# Design review: a nanobody against a bacterial GIY-YIG domain-containing protein

Target sequence: MQAYVYIMASAPYGTLYTGVTTNLKQRVWQHKSKIDLSCFTARYEVLNLVYYETSQSIQSAIKREKQLKRWRRRWKIELIEKMNLDWRDLYSSI

Starting nanobody (VHH), with residues numbered sequentially: QVQLQESGGGLVQAGGSLRLSCTVSGRILSISASGWFRQAAGKGREFVAAMSWSEDFTYHTDSVKGRFTISKDSAKNTMYLQMNSLKPEDTAVYYCAHVNIYQSLRRSRREINWGQGTQVTVSS

Predicted starting complex, target first:
Amino acid sequence: MQAYVYIMASAPYGTLYTGVTTNLKQRVWQHKSKIDLSCFTARYEVLNLVYYETSQSIQSAIKREKQLKRWRRRWKIELIEKMNLDWRDLYSSI
Amino acid sequence: QVQLQESGGGLVQAGGSLRLSCTVSGRILSISASGWFRQAAGKGREFVAAMSWSEDFTYHTDSVKGRFTISKDSAKNTMYLQMNSLKPEDTAVYYCAHVNIYQSLRRSRREINWGQGTQVTVSS
């Protein structure tokens, strides 16, 4: 029932990736390990969880994720810094 | 440095079973993954299955779901791939791999290490 919209980053102000999931810890573990790699995805090293928000339904989370994917980069950065000014990897806290 | 040793490969008839083992020596970090890949002659290396050491996370590629099961024995630092209902198209060199994720204040890094491979041949 509960879903998450999240943002991964390669570094502070680095490459951003927006996603949606019902199992945040496992999904971030998959991103970090990239064990099912093709060579293309390995070179980007987008490994840190820098933002997440909960949603009551997967349908709402998907709509939110699509909204965020259309946002300007600077708006995503502002969103991240409201929750996570230091761009810490939040994986250990979830 | 992490080192990996595979064993358990061999020749088997179609429909048969094999269990591969991979012993991981060295430092296994709390955020890490181990897994199996395979490479058939003339093909690229493809992902088969993966697991975490600290959680109960596992993942299998679609072509092996229901036939292959990845598992671990944390006391022995050994992961296994139980391969059932083997088909000739499963013939390949199977490699184990381990990824340590080093968290840092600004940027996490990955370190991947590979085993030497073990041949699995499935005859019809």

All structures and binding outcomes described here were computed, not measured.

Step 1. Ser52Ala+Ser108Gly was made in the starting design, the first template (the best design so far). Ser52 in CDR2 lay against target Trp29, while Ser108 in CDR3 touched target Leu47 and hydrogen-bonded to Asn48. The pair was predicted to diminish binding. Ala52 kept its contact, but Gly108 only grazed target Glu45, and binder Arg110 left Leu47. Losing the Ser108 hydroxyl was a plausible cause, though neither substitution was tested alone.

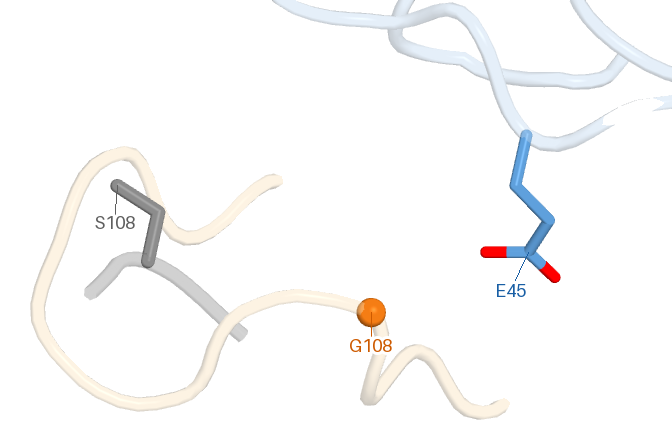
Ser108Gly near target Glu45, with the old binder overlaid on the new pose; in close-ups, old side chains are gray, new ones orange and target residues blue. Dashes in these pictures mark polar contacts in a single prediction; a bond that most other predictions lack is treated as absent in the text.

Step 2. Ile31Thr+Ala33Trp altered CDR1, where Ile31 rested on target Tyr91 and Ala33 on target Trp29. Predicted binding diminished. Thr31 made no lasting contact, Trp33 reached target Ser33 and Ile35, and the pose shifted. Binder Ser108 gained hydrogen bonds, but Ser32 lost its backbone bond to target Trp29. The bulky indole may have displaced a loop that the more polar Thr31 held less well.

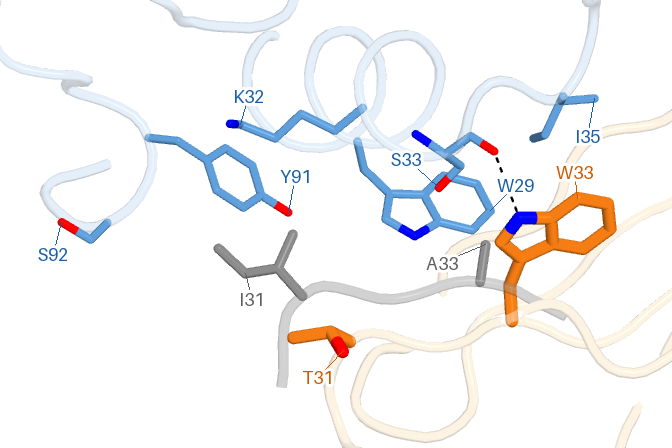
Ile31Thr+Ala33Trp with target Trp29, Ser33, Ile35 and Tyr91.

Step 3. Ser52Pro replaced the CDR2 serine lying against target Trp29. It was predicted to diminish binding sharply, and no reliable pose emerged. Proline restricts the backbone and lacks an amide hydrogen, so it may have distorted the loop.

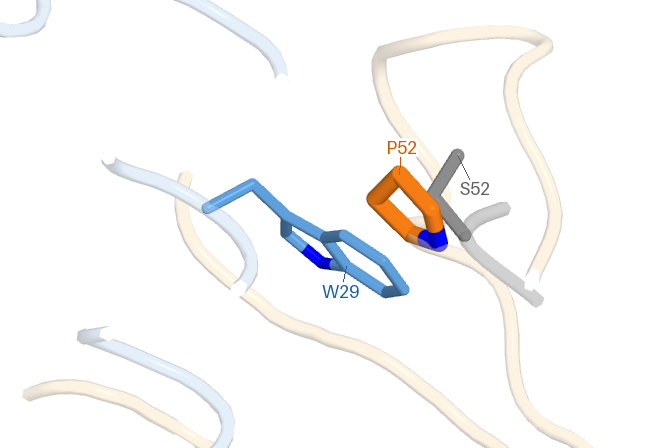
Ser52Pro beside target Trp29.

Step 4. Val99Tyr+Ile101Asp changed CDR3, where Val99 brushed target Ser33 and Ile35, and Ile101 sat against target Lys32 and Ser33. Modelled binding diminished greatly, and the nanobody could not be placed with confidence. Crowding by tyrosine or burial of the aspartate's charge could each have been responsible.

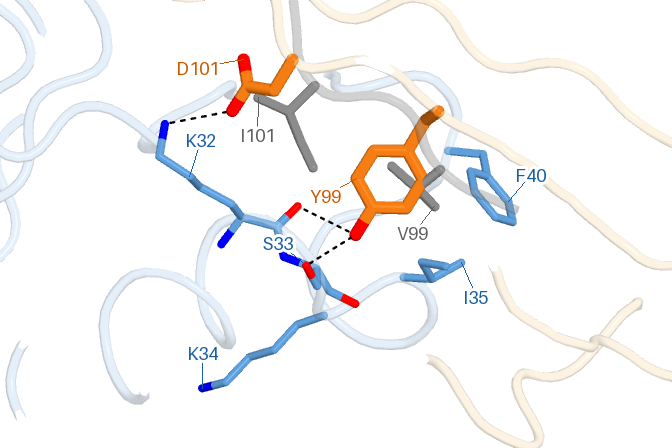
Val99Tyr+Ile101Asp with target Lys32, Ser33, Lys34 and Ile35.

Step 5. Gly35Met+Phe57Val replaced a CDR1 glycine that grazed target Ile35 and a CDR2 ring that covered target Lys25, Gln26 and Trp29. Together they were predicted to diminish binding severely, leaving the pose uncertain. Valine probably covered less of that helix, and methionine may have lacked room.

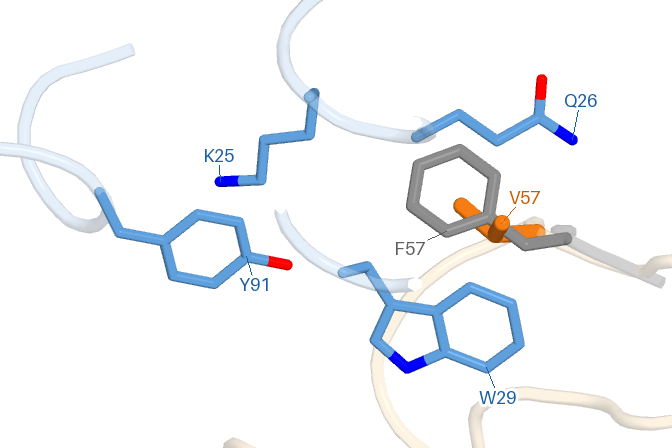
Phe57Val with target Lys25, Gln26, Trp29 and Tyr91.

Step 6. Glu55Leu+Arg106Leu removed two charges. Glu55 in CDR2 had formed a salt bridge with target Lys25, while Arg106 in CDR3 lightly touched target Ala11, Pro12 and Asn48. Binding was predicted to diminish steeply, with no dependable pose. Leucine cannot form the salt bridge, a possible explanation, but the two effects were not separated.

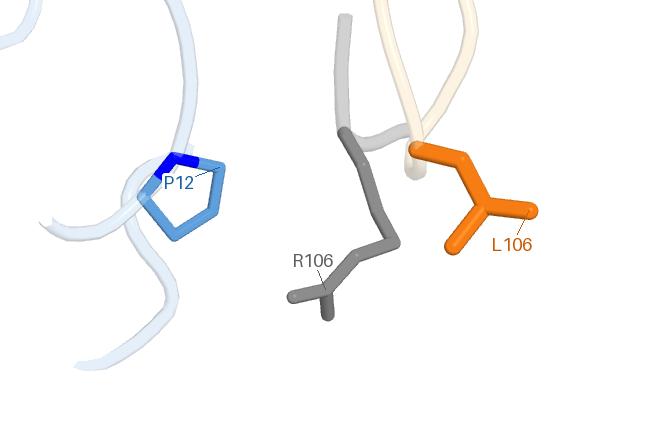
Arg106Leu near target Pro12, with the variant overlaid on the earlier design's pose.

Step 7. Leu105Glu changed a CDR3 residue that just reached target Trp87. Predicted binding was essentially unchanged, and the template was kept. Glu105 made only glancing contacts with target Asn48, Trp87, Arg88 and Asp89, suggesting that neither side chain contributed much.

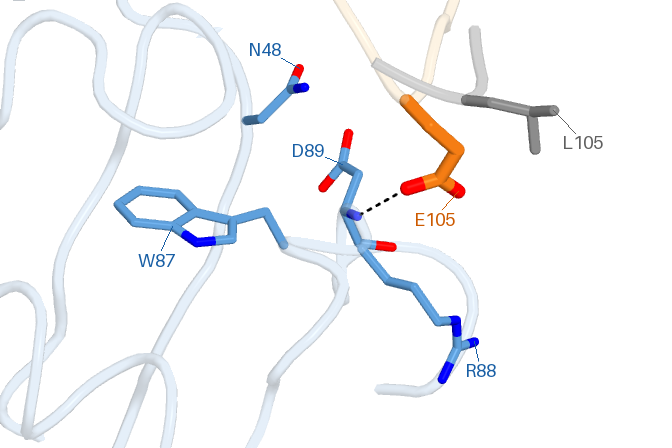
Leu105Glu with target Asn48, Trp87, Arg88 and Asp89.

Step 8. Arg110Pro replaced a well-connected CDR3 residue. Arg110 hydrogen-bonded to the backbone of target Lys32, lay against Ser33, Lys34 and Leu47, and formed a salt bridge with Glu45. The substitution was predicted to diminish binding. Pro110 kept only the Lys34 contact, presumably because a short, uncharged ring could offer neither arginine's reach nor its hydrogen bonds.

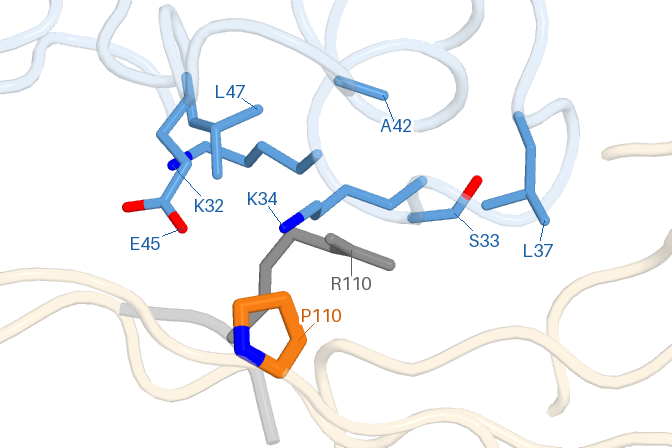
Arg110Pro with target Lys32, Lys34, Glu45 and Leu47.

Step 9. Ser108Glu replaced the serine that touched target Leu47 and hydrogen-bonded to Asn48. Computed binding diminished. Glu108 formed a salt bridge with target Lys32, but gave up both original contacts and came close to the like-charged target Asp89. In agreement with step 1, the site appeared to suit a small, neutral hydrogen-bonding group.

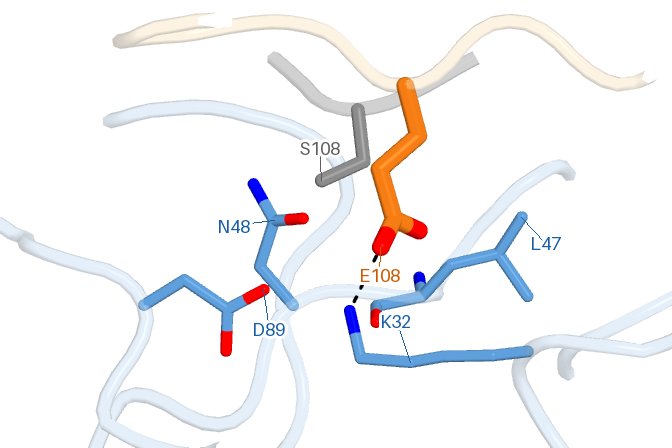
Ser108Glu with target Lys32, Leu47, Asn48 and Asp89.

Step 10. Ile31Val+Ala50Asp changed the CDR1 contact with target Tyr91 and a CDR2 alanine resting on target Ile35. The pair was predicted to boost binding and became the template. Val31 stayed on Tyr91, while Asp50 only skimmed target Trp29 and Ser33. Binder Ile112 and Trp114 replaced Phe47 against Ile35, and Arg110 gained a hydrogen bond to the target Lys34 backbone, although Gln103 lost its bond to target Asp89. This rearrangement may have supplied the gain, which could not be assigned to either substitution.

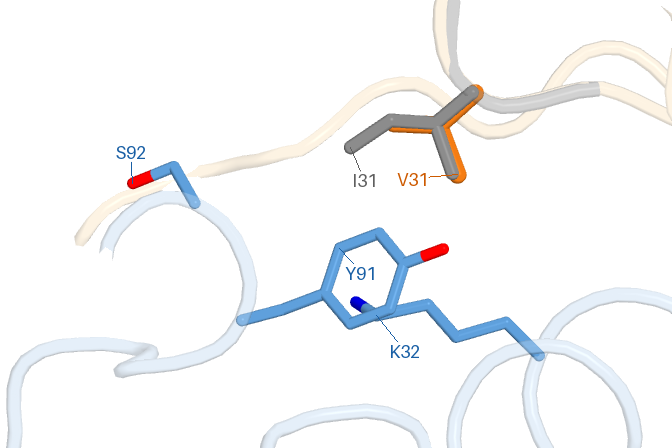
Ile31Val with target Lys32, Tyr91 and Ser92.

Step 11. Arg106Lys+Arg110Trp replaced two CDR3 arginines. Arg106 grazed target Ser10, Ala11, Pro12 and Asn48, while Arg110 now hydrogen-bonded to the backbone of target Lys34 and Ala42 and touched Leu47. A large drop in binding was predicted, and no credible pose was found. Given step 8, the loss of Arg110's guanidinium group was the likelier cause, though Lys106 may have contributed.

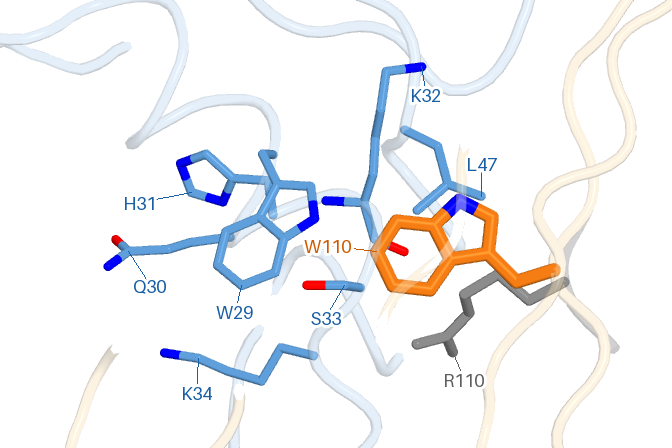
Arg110Trp near target Lys32, Ser33, Lys34 and Leu47, with the variant overlaid on the earlier design's pose.

Step 12. Ala97Ser altered the base of CDR3, where alanine had no persistent target contact. It left predicted binding about the same and was not retained. Ser97 also stayed clear of the target, and a regained salt bridge between binder Arg110 and target Glu45 brought no evident benefit.

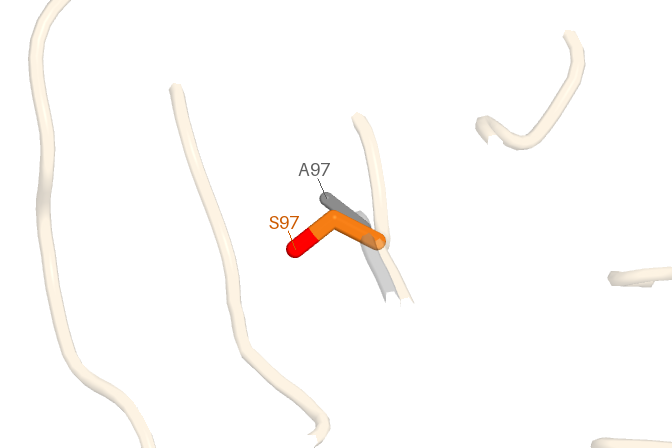
Ala97Ser, with no target residue near enough to be drawn.

Step 13. Tyr59Asp replaced a CDR2 tyrosine that made only slight contact with target Gln30. This was predicted to boost binding, and the variant became the template. Asp59 formed a salt bridge with target Lys34, and binder Ser104 gained a backbone hydrogen bond to target Asn48. Exchanging an underused ring for a complementary charge probably explained the gain.

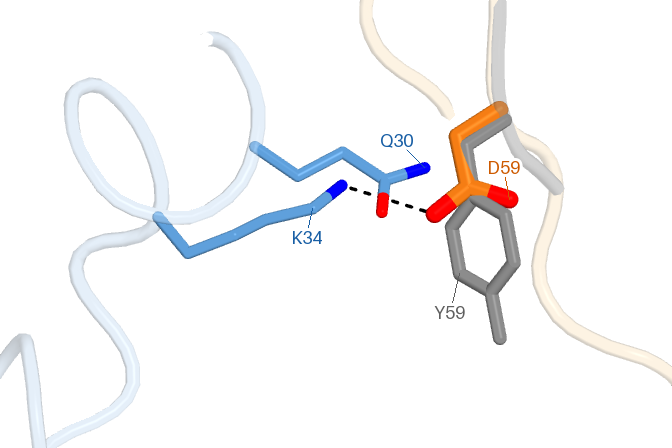
Tyr59Asp with target Gln30 and Lys34.

Step 14. Asp59Tyr+Arg109His replaced the aspartate paired with target Lys34 and a CDR3 arginine that brushed target Leu47. The combination was predicted to diminish binding. Tyr59 returned to grazing target Gln30, while His109 touched Leu47 as lightly as before. The result supported the value of the salt bridge, without excluding a cost from His109.

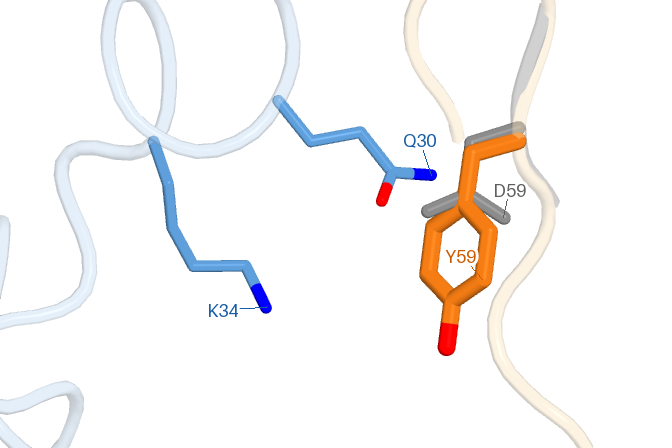
Asp59Tyr with target Gln30 and Lys34.

Step 15. Ala97Ser+Leu105Gly changed two CDR3 residues: Ala97 lay away from the target, and Leu105 skimmed target Pro12, Asn48, Trp87 and Arg88. Modelling predicted a boost in binding, making this the template. Neither new residue held a target contact. Instead, binder Gln103 gained hydrogen bonds to target Asn48 and Asp89, and Arg106 settled on target Pro12, while Ser104 lost its bond to Asn48. Since Ala97Ser alone had been neutral on an earlier template, glycine's flexibility may have let the loop reseat.

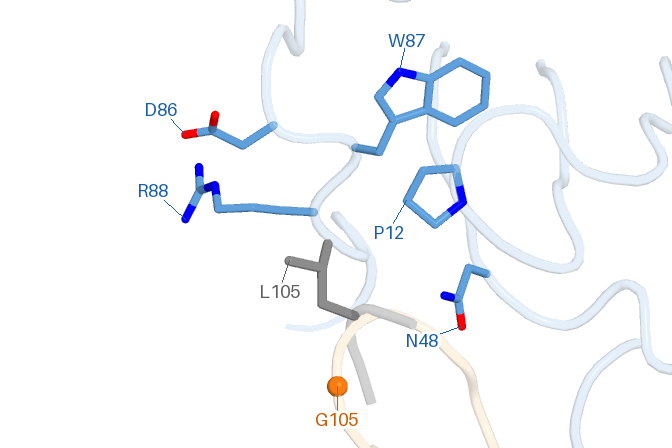
Leu105Gly with target Pro12, Asn48, Trp87 and Arg88.

Step 16. Ser32Thr added a methyl group to the CDR1 residue whose backbone hydrogen-bonded to target Trp29. Predicted binding diminished greatly. That bond survived and some new contacts appeared, but binder Ile101 left target Ser33, and Gln103 lost its bonds to target Asn48 and Asp89. The branched side chain may have disturbed CDR3, though the contacts did not fully explain so large a loss.

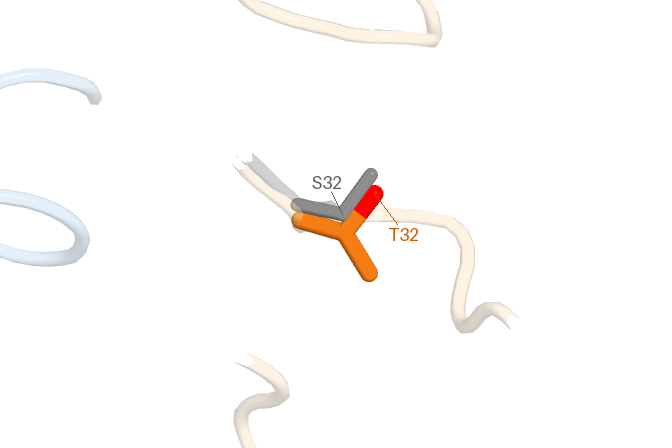
Ser32Thr, with no target residue near enough to be drawn.

The best design came from step 15 and carried Ile31Val+Ala50Asp+Tyr59Asp+Ala97Ser+Leu105Gly. Its interface was modelled with confidence, and it was predicted to bind far better than the starting nanobody.

Final sequence: QVQLQESGGGLVQAGGSLRLSCTVSGRILSVSASGWFRQAAGKGREFVADMSWSEDFTDHTDSVKGRFTISKDSAKNTMYLQMNSLKPEDTAVYYCSHVNIYQSGRRSRREINWGQGTQVTVSS

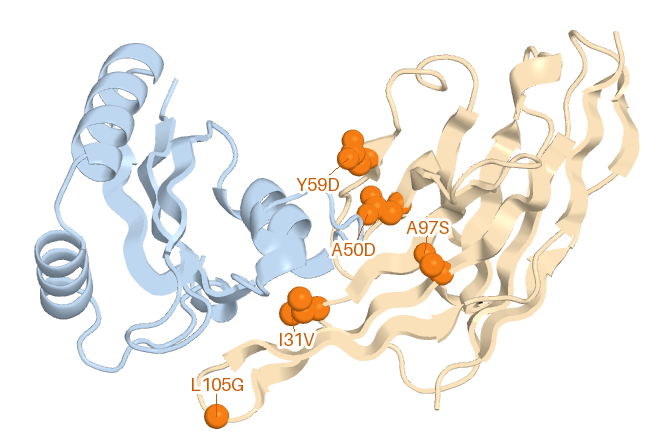
The final complex, with the target pale blue, the binder pale orange and side chains that differ from the start shown as orange spheres.

The predictions favored acidic binder residues facing the target's lysines: in the final model, Asp50 and Asp59 both paired with Lys34, and Glu55 with Lys25. Target Trp29 was met by small side chains at binder positions 32, 33 and 52 and by the ring of Phe57. Nonpolar Val31 covered target Tyr91, while Phe37, Val99, Ile112 and Trp114 surrounded target Ile35.

In CDR3, the predictions favored nonpolar Ile101 against target Lys32 and Ser33, neutral hydrogen-bonding Gln103 and Ser108 at target Asn48, and flexible Gly105. Arg106 lay on target Pro12, Arg109 paired with target Glu45, and Arg110 reached the target backbone at Lys34 and Ala42. Single substitutions argued against threonine at binder position 32, proline at 52 or 110, and glutamate at 108. Paired substitutions also cautioned, less conclusively, against adding bulk at 33, 35 or 99 and against giving up Glu55, Phe57, Ile101 or Arg106.